The target is molybdenum cofactor guanylyltransferase from Alphaproteobacteria.

Target sequence: MIEPMKSSISDNVIGVILAGGQSRRFGGGDKFIRELKGEPLVDRVIERVRPQTSQMIISSNAETPHLTKFRLPIVADVIEGQAGPLAGILSGMEWTRENASDCDWIVSFPTDAPFVPLDLVAQMHEQAVADDAEIVCAASGGRTHPVCALWRVNLAGNLRQVMEEEEMRKIDLWTARHRLSVLEFSDQPYDPFFNINRPEDLEQAETILAGLSG

Starting nanobody, numbered sequentially along the chain: QVQLQESGGGLVQAGGSLRLSCATSTHLDDINIMAWFRQAPGKEREFVAVLFLESGDIDYANSVKNRFTISRDNAKNTVYLQMNSLKPEDTAVYYCAAIRYLPGTDVAYSYNNWGQGTQVTVSS

This is the structural model for those sequences.
């Protein structure tokens, strides 16, 4: 039996973990080191996303042991200053253009959402094709999750230009300039984009995790 | 499905003004994003202005900043583009577009809801 050759979208996508820029809001602590049932949050995110991508990279201005342990490329911001999540997205696009030119897309993820769908990239790409979209932003429970999105790599030139010349920093303002789709995911039985931002979020996360182990 | 109808285009001398209208079939409070794009002959469609209807946030392409103003009239379900100090390079077909996001529907939303466009021609 010849196994049919399926063109997997994962062969065309670089995963980008957005690991920078959050410590100031929490007084210098690093929330992605926080554990859920004995495993760091960032480890859980990487484990769920890695099978969906050709390769992963980490967007961070720091190289700490909890990041270097993955032996993934760590890419610093290419725009100086405090540029927010768009800086990490730009760095991921430019890295992909230079190092994985056969990949047309990146997918971005925060470090604090360990339950993202296992078919997220496939669904986003299907929607991008259906809508002729350059950007697909995830949504659930009545909210968009702009840092969890699929991006065409060829937008890098425009993004750099507007970040440098217009000082663009707001992800929602920039994405609205392009062929944008917003893809709603069911929040039942749980919100797959649930973020773990505070200690009390861990109790709900443990409940979600217990449901998945069944 | 949001229906969109542009109007207000025309021929104007450089330095002049026009106001474009985009009437919607749906109450504006049920629409998330209204945007204006334009397309000159032989060129790609390009961003002009966007209004985030819930927050009131507004953004403009750099080429139209300080000359164009996007605004809304909820009673008329209409978004406007006031275009001042028009230049020949503003000549294009202007399109409005919308994203309507309905939470909890497992449905994608995109700029699939375009009007037919309205021609703006700026003579030198």
């Amino acid at each position: 039996m010849i196994e049919p050759m399926k063109s997997s979208i994962s062969d065309n996508v670089i995963g980008v973990i957005l690991a920078g820029g959050q410590s100031r809001r929490f007084g210098g602590g690093d929330k992605f080191i926080r554990e859920l049932k004995g495993e760091p949050l960032v480890d859980r995110v990487i484990e769920r996303v890695r099978p969906q991508t050709s390769q992963m990279i980490i967007s961070s201005n720091a190289e700490t042991p909890h990041l270097t342990k993955f032996r993934l490329p760590i890419v610093a911001d290419v725009i100086e200053g405090q540029a927010g999540p768009l800086a990490g997205i730009l760095s991921g696009m430019e890295w992909t253009r230079e190092n994985a030119s056969d990949c047309d897309w990146i997918v971005s993820f925060p470090t604090d959402a360990p339950f993202v769908p296992l078919d997220l990239v496939a669904q986003m790409h299907e929607q991008a094709v259906a809508d002729d979209a350059e950007i697909v932003c995830a949504a659930s429970g009545g909210r968009t999750h702009p840092v969890c999105a699929l991006w065409r790599v060829n937008l890098a030139g425009n993004l750099r230009q507007v970040m440098e010349e217009e000082e663009m920093r707001k992800i929602d303002l920039w994405t609205a300039r392009h062929r944008l789709s917003v893809l709603e995911f069911s929040d039942q039985p749980y919100d797959p984009f649930f973020n773990i931002n505070r200690p009390e979020d861990l109790e709900q996360a443990e409940t979600i995790l217990a449901g998945l182990s069944g | 499905q949001v229906q969109l109808q542009e109007s207000g285009g025309g021929l104007v001398q450089a330095g002049g003004s026009l106001r474009l209208s985009c009437a919607t079939s749906t109450h504006l409070d049920d629409i998330n994003i209204m945007a204006w794009f334009r397309q000159a002959p032989g060129k790609e469609r390009e961003f002009v202005a966007v209004l985030f209807l819930e927050s009131g946030d507004i953004d403009y392409a750099n080429s139209v900043k300080n000359r164009f103003t996007i605004s809304r009239d909820n009673a008329k379900n209409t978004v406007y583009l006031q275009m001042n100090s028009l230049k020949p390079e503003d000549t294009a077909v202007y399109y409005c577009a919308a994203i309507r996001y309905l939470p909890g529907t497992d449905v994608a939303y995109s700029y699939n809801n375009w009007g037919q466009g309205t021609q703006v021609t700026v003579s030198s």

All structures here are computed models, so every effect on binding is a prediction and not a measurement.

The first variant combines F52I, P103R and A108S and is predicted to bind about as well as the starting nanobody, which remains the baseline. In the binder's CDR2 loop, F52 rests against target D172, L173 and A176, while isoleucine reaches only L173. In CDR3, R103 adds a hydrogen bond to the backbone of target G141, and S108 adds one to target Q127. Binder D57 also forms a salt bridge with target K170, so polar gains may offset the lost packing.

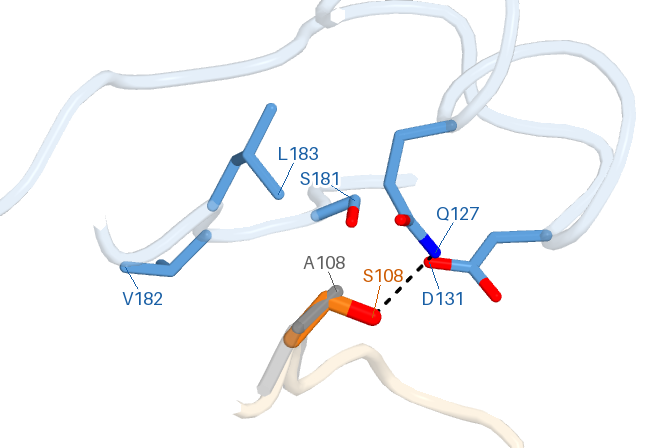
A108S near target Q127, D131 and L183, with the old side chain gray, the new one orange and target residues blue. Each close-up shows one of several predicted models, with close polar atoms joined by dashes; some don't hold up in repeat predictions, and the text doesn't count them.

With F52L, Y101S and S110E, predicted affinity decreases sharply. Binder Y101, in CDR3, lies across target A139, G142, V182 and E184 and hydrogen-bonds to E184. Serine is too short to do more than graze this patch. E110 brings a negative charge close to target D131, while L52 still meets target D172 and L173. The missing ring and the charge repulsion are both plausible causes.

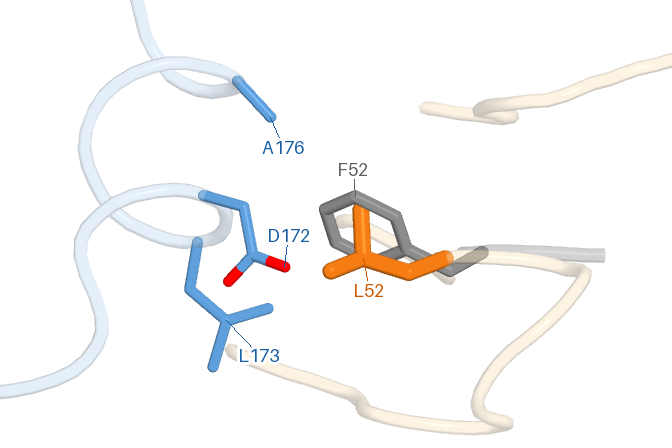
F52L beside target D172, L173 and A176.

The variant carrying D59N, P103A and N112A is expected to be a weaker binder than the baseline. In CDR2, D59 forms a salt bridge with target R177 and touches L173, whereas neutral asparagine offers only a hydrogen bond to R177. In CDR3, A112 cannot keep the hydrogen bond to target D131, and position 103 moves from target G142 to G141. Giving up polar interactions probably accounts for the decline.

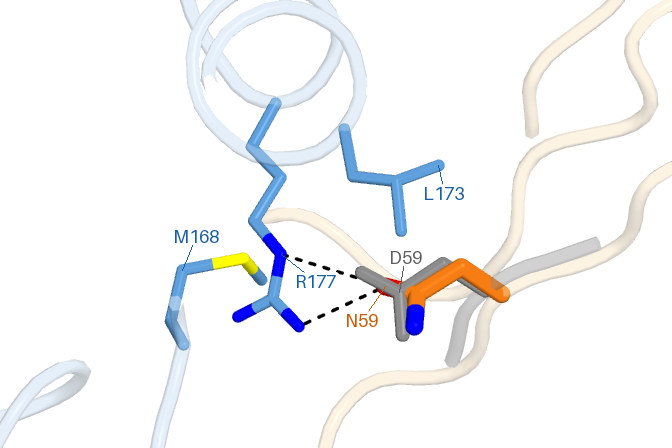
D59N with target M168, L173 and R177.

Three CDR3 substitutions, I99D, G104K and D106L, are together expected to reduce affinity greatly. In the baseline, I99 leans on target L180, G104 hydrogen-bonds through its backbone to target E184, and D106 bonds to the backbone of target S186. The variant cannot be placed reliably on the target, so its contacts are unknown. A charge next to leucine, or a long side chain in place of glycine, could be hard to accommodate.

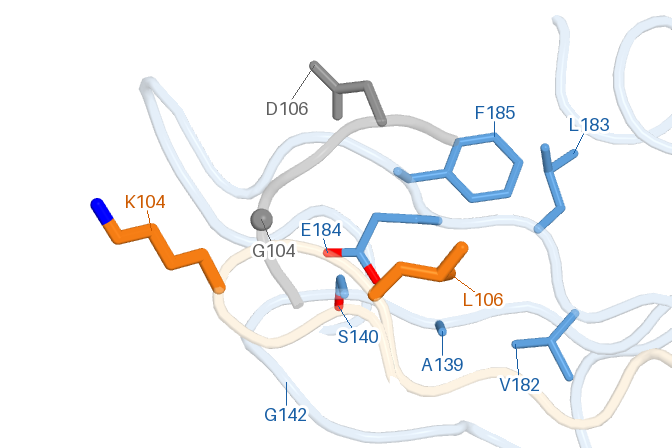
D106L and G104K laid onto the baseline pose, near target G142, V182, E184 and F185.

Combining F52N, Y109N and N112H gives a design that is inferior by the score. N52 loses the packing that phenylalanine supplies on the target helix around L173, and H112 only brushes target D131 instead of bonding to it. Binder N109 keeps the backbone hydrogen bond with target V182, which needs no particular side-chain group. The contacts therefore point more toward positions 52 and 112.

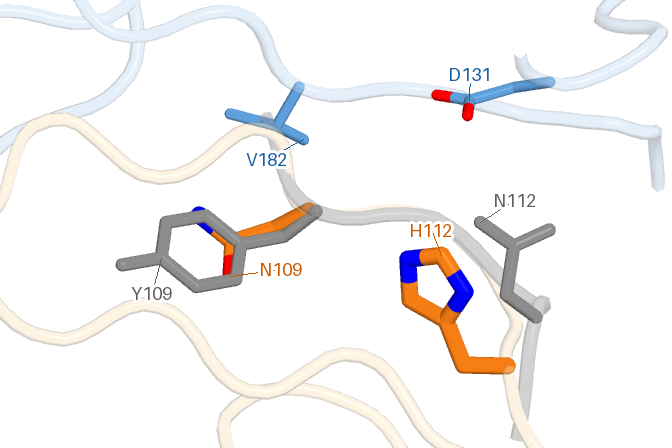
Y109N and N112H alongside target D131 and V182.

F52I, Y109F and Y111E leave predicted affinity essentially unchanged, and they are not kept. The nanobody shifts on the target: position 109 loses its backbone bond with target V182, position 111 loses its hydrogen bond to the backbone of target A176, and I52 touches only target D172. New contacts may compensate, as binder F37 meets target H178, binder V50 meets target A176, and binder N62 hydrogen-bonds to target E166.

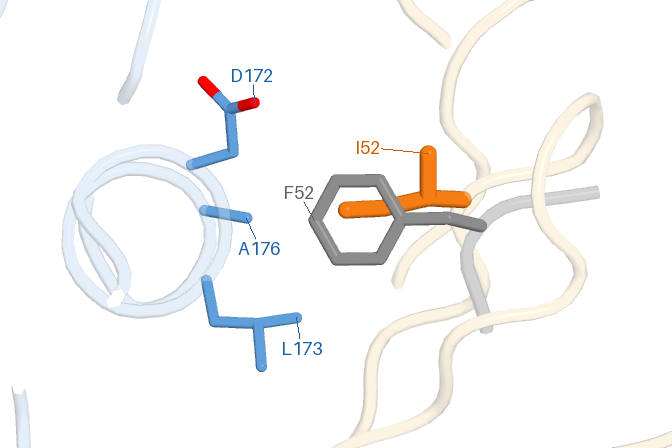
F52I next to target D172, L173 and A176.

A variant with D106Y, A108V and Y109R is predicted to bind worse. Y106 gives up the hydrogen bond to target S186, V108 no longer nestles against target Q127 and L183, and R109 loses the backbone pairing with target V182. This stretch of CDR3 runs along a target strand, and the new side chains may keep it from lying close enough.

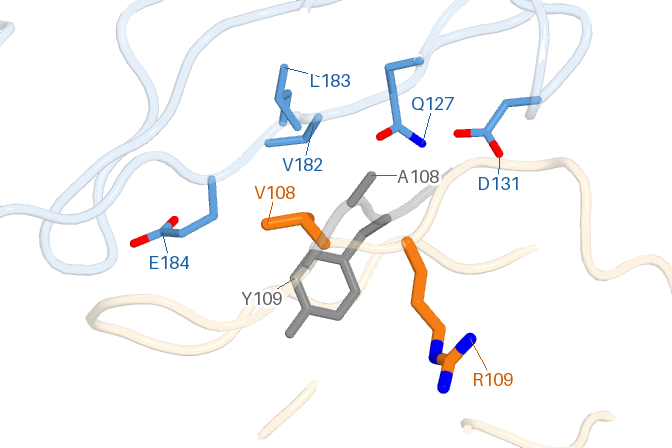
Y109R and A108V near target Q127, V182 and L183.

D106E, S110N and Y111A yield what is expected to be a much weaker binder. Glutamate keeps the charge at 106 but loses hold of target S186, suggesting that charge alone does not secure that contact. A111 touches target L180 but has no hydroxyl to offer the backbone of A176. Although N110 gains a hydrogen bond to target D131, the backbone bond between binder Y109 and target V182 disappears.

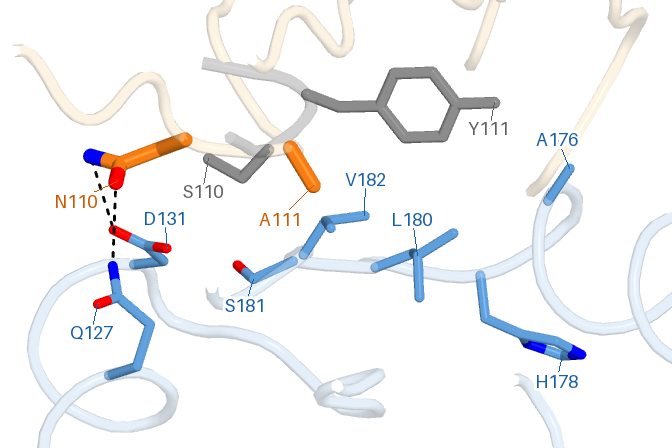
Y111A and S110N among target D131, A176, L180 and S181.

When G104A, D106Y and A108G are introduced, the result is far inferior by the score. The hydrogen bonds from position 104 to target E184 and from 106 to target S186 both vanish, and G108 lacks the methyl group that sat against target Q127 and L183. Glycine allows backbone angles that alanine disfavors, so G104A may distort the loop, though its effect is not isolated here.

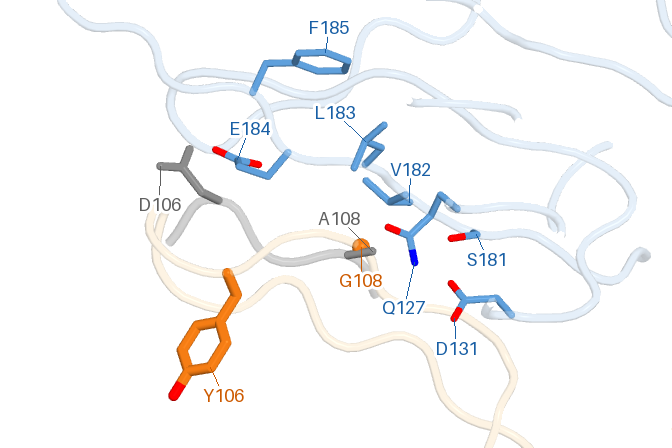
A108G and D106Y with target Q127, L183, E184 and F185.

Predicted affinity decreases steeply with Y101L, P103T and S110Y. Of the tyrosine's broad footprint, L101 retains only target G142, which T103 merely skims. Bulky Y110 leaves the serine's place beside target D131 and S181. The nanobody shifts, and binder A108 and Y109 lose their hold on the target strand. Leucine seems a poor stand-in for a flat ring, and position 110 may have little spare room.

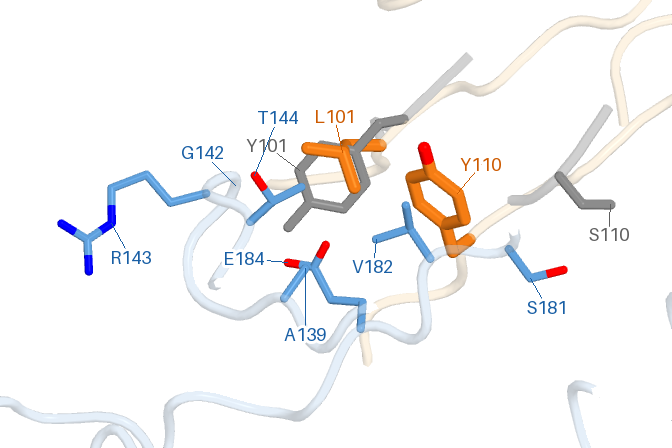
Y101L and S110Y near target G142, S181, V182 and E184.

The variant with P103R, T105D and D106K is predicted to bind better, and it becomes the baseline. D105 takes over the hydrogen bond to the backbone of target S186, previously made by D106. K106 now forms a salt bridge with target D119, lies against Q123 and F185, and pairs backbone to backbone with E184. Lysine suits such a spot, with a long nonpolar stem and a positive tip. R103 bonds to the backbone of target G141, and binder G104 gains a backbone bond with target S186. Positions 105 and 106 appear to cooperate, although none of the three substitutions is tested alone.

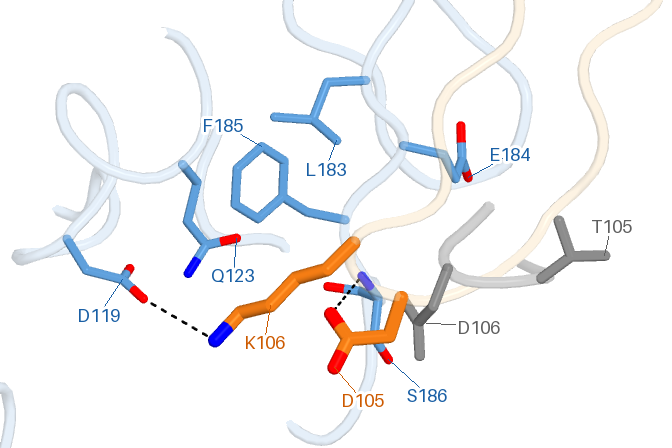
D106K and T105D near target D119, Q123, F185 and S186, with the old binder laid onto the new pose.

Adding F52L, E54S and A108S is expected to enhance affinity, and all three join the baseline. S108 stays against target Q127 and uses its hydroxyl to bond with both Q127 and D131, a good match for this polar helix face. L52 holds target D172 and L173, while binder I33 picks up target A176 and binder D57 forms a salt bridge with target K170. Position 54 has no lasting contact before or after, so the contacts suggest no role for it.

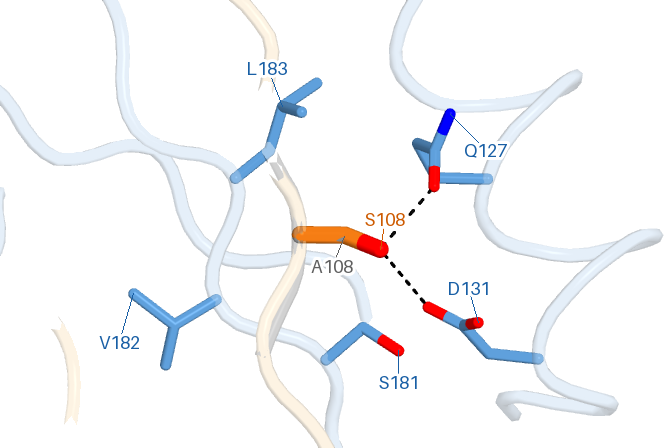
A108S beside target Q127, D131 and S181.

Against this baseline, I58L, S108A and Y111T are predicted to bind much worse. Returning to alanine at 108 removes the hydrogen bonds to target Q127 and D131, and T111 falls short of the target A176 backbone. Farther along the loop, binder G104 and D105 let go of target S186. Position 58 hardly meets the target in either form, making the CDR3 substitutions the likelier causes.

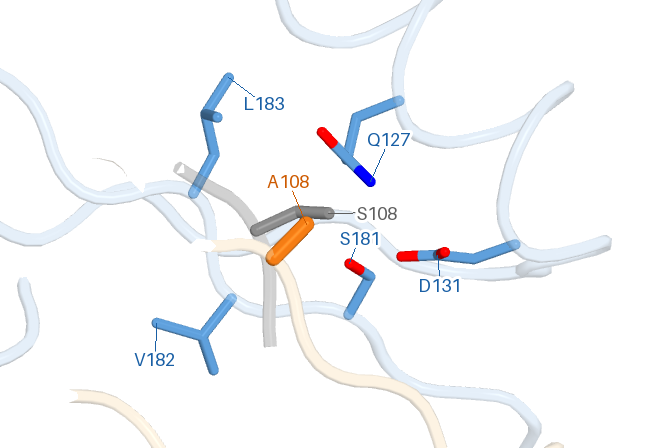
S108A beside target Q127, D131 and S181.

D59E, G104F and S110T are expected to reduce affinity substantially. E59 preserves the salt bridge with target R177, and T110 keeps its neighbors while adding a bond to the backbone of target L180. The visible damage is mostly around F104, which loses glycine's backbone bond with target S186 as binder D105 also detaches. This fits the idea that the loop needs glycine here.

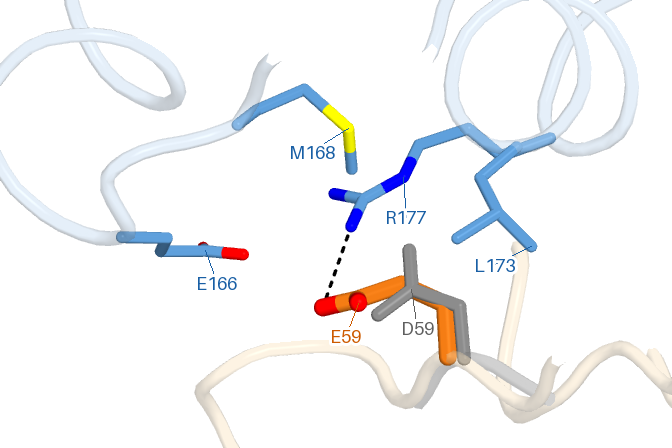
D59E among target E166, M168, L173 and R177.

A design bearing D59L, R103Q and S108N is markedly inferior by the score. L59 settles against target M168, L173 and R177 but cannot pair with the arginine's charge, and Q103 loses the salt bridge that R103 makes with target D187 in the baseline. N108 turns from target Q127 and D131 toward L183 and E184, and the binder's bonds to target S186 are lost. Extra nonpolar contact apparently cannot repay these losses.

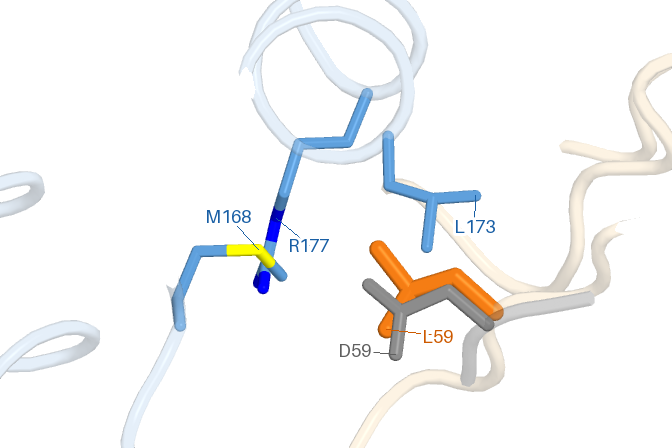
D59L with target M168, L173 and R177.

With D57N, K106G and Y111P, the nanobody is expected to be a far weaker binder. N57 loses the salt bridge with target K170, and G106 gives up everything lysine did, including the bridge to target D119. P111 loses the bond to target A176 and may also constrain the loop. Hydrogen bonds to target S186 disappear too, so no single loss can take the blame.

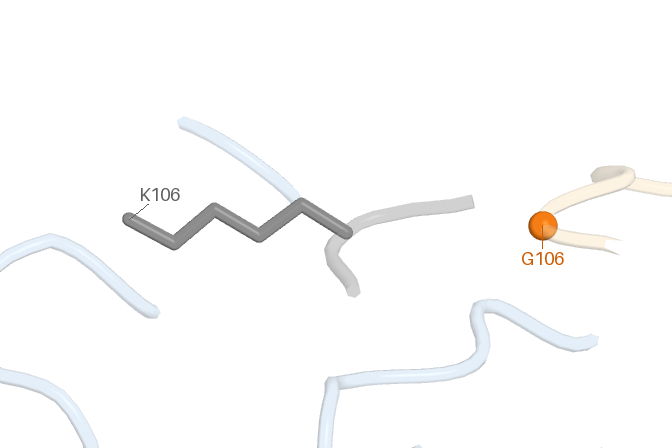
K106G with the old binder laid onto the new pose and no target residue near enough to draw.

Predicted affinity decreases greatly for D57N, D59Y and G104A. No dependable binding pose emerges, leaving only the baseline contacts to reason from. The variant removes the acids that pair with target K170 and R177 and alters the glycine that bonds with target S186, which could loosen CDR2 and CDR3 at once.

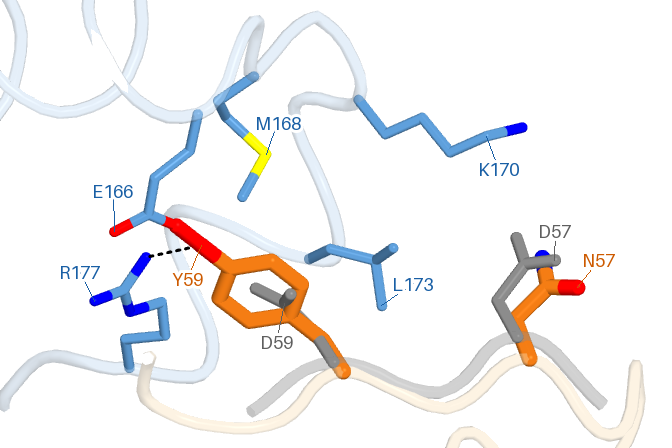
D59Y and D57N near target E166, K170, L173 and R177.

The combination of D59F, G104L and K106V is predicted to bind far worse. Its placement is also too uncertain to assign contacts. Nonpolar side chains cannot reproduce the salt bridges to target R177 and D119, and leucine at 104 may disturb the backbone's approach to target S186.

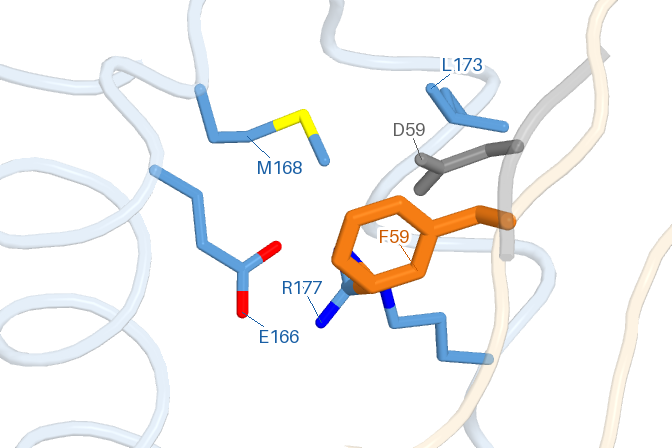
D59F near target E166, M168, L173 and R177.

The best design overall carries F52L, E54S, P103R, T105D, D106K and A108S. It has a confidently modeled interface and is predicted to bind far better than the starting nanobody.

Final sequence: QVQLQESGGGLVQAGGSLRLSCATSTHLDDINIMAWFRQAPGKEREFVAVLLLSSGDIDYANSVKNRFTISRDNAKNTVYLQMNSLKPEDTAVYYCAAIRYLRGDKVSYSYNNWGQGTQVTVSS

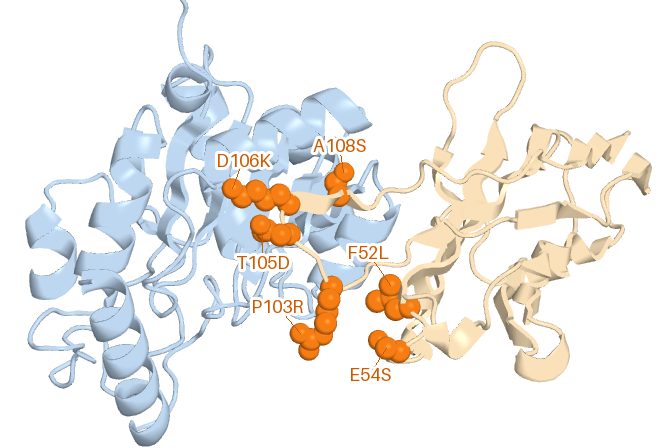
The final complex, with the target pale blue, the binder pale orange and side chains that differ from the start as orange spheres.

For this target, the predictions favor a CDR3 whose backbone pairs with target V182, E184 and S186, supported by side chains suited to their neighbors. On the binder, that means tyrosine at 101 to cover target G142 and V182, arginine at 103 for target D187, aspartate at 105 for target S186, and lysine at 106 for target D119. Small polar serines fit at 108 and 110 near target Q127 and D131, and tyrosine at 111 reaches the backbone of target A176, although one shifted pose does about as well without it. In CDR2, the models favor aspartates at 57 and 59 opposite target K170 and R177, with a hydrophobic residue at 52 against the helix around target L173.

The predictions argue against replacing binder G104, shrinking Y101, removing the charge at 59, or putting an acidic or bulky residue at 110. Because every variant changes several positions together, these preferences are inferences from recurring outcomes and modeled contacts.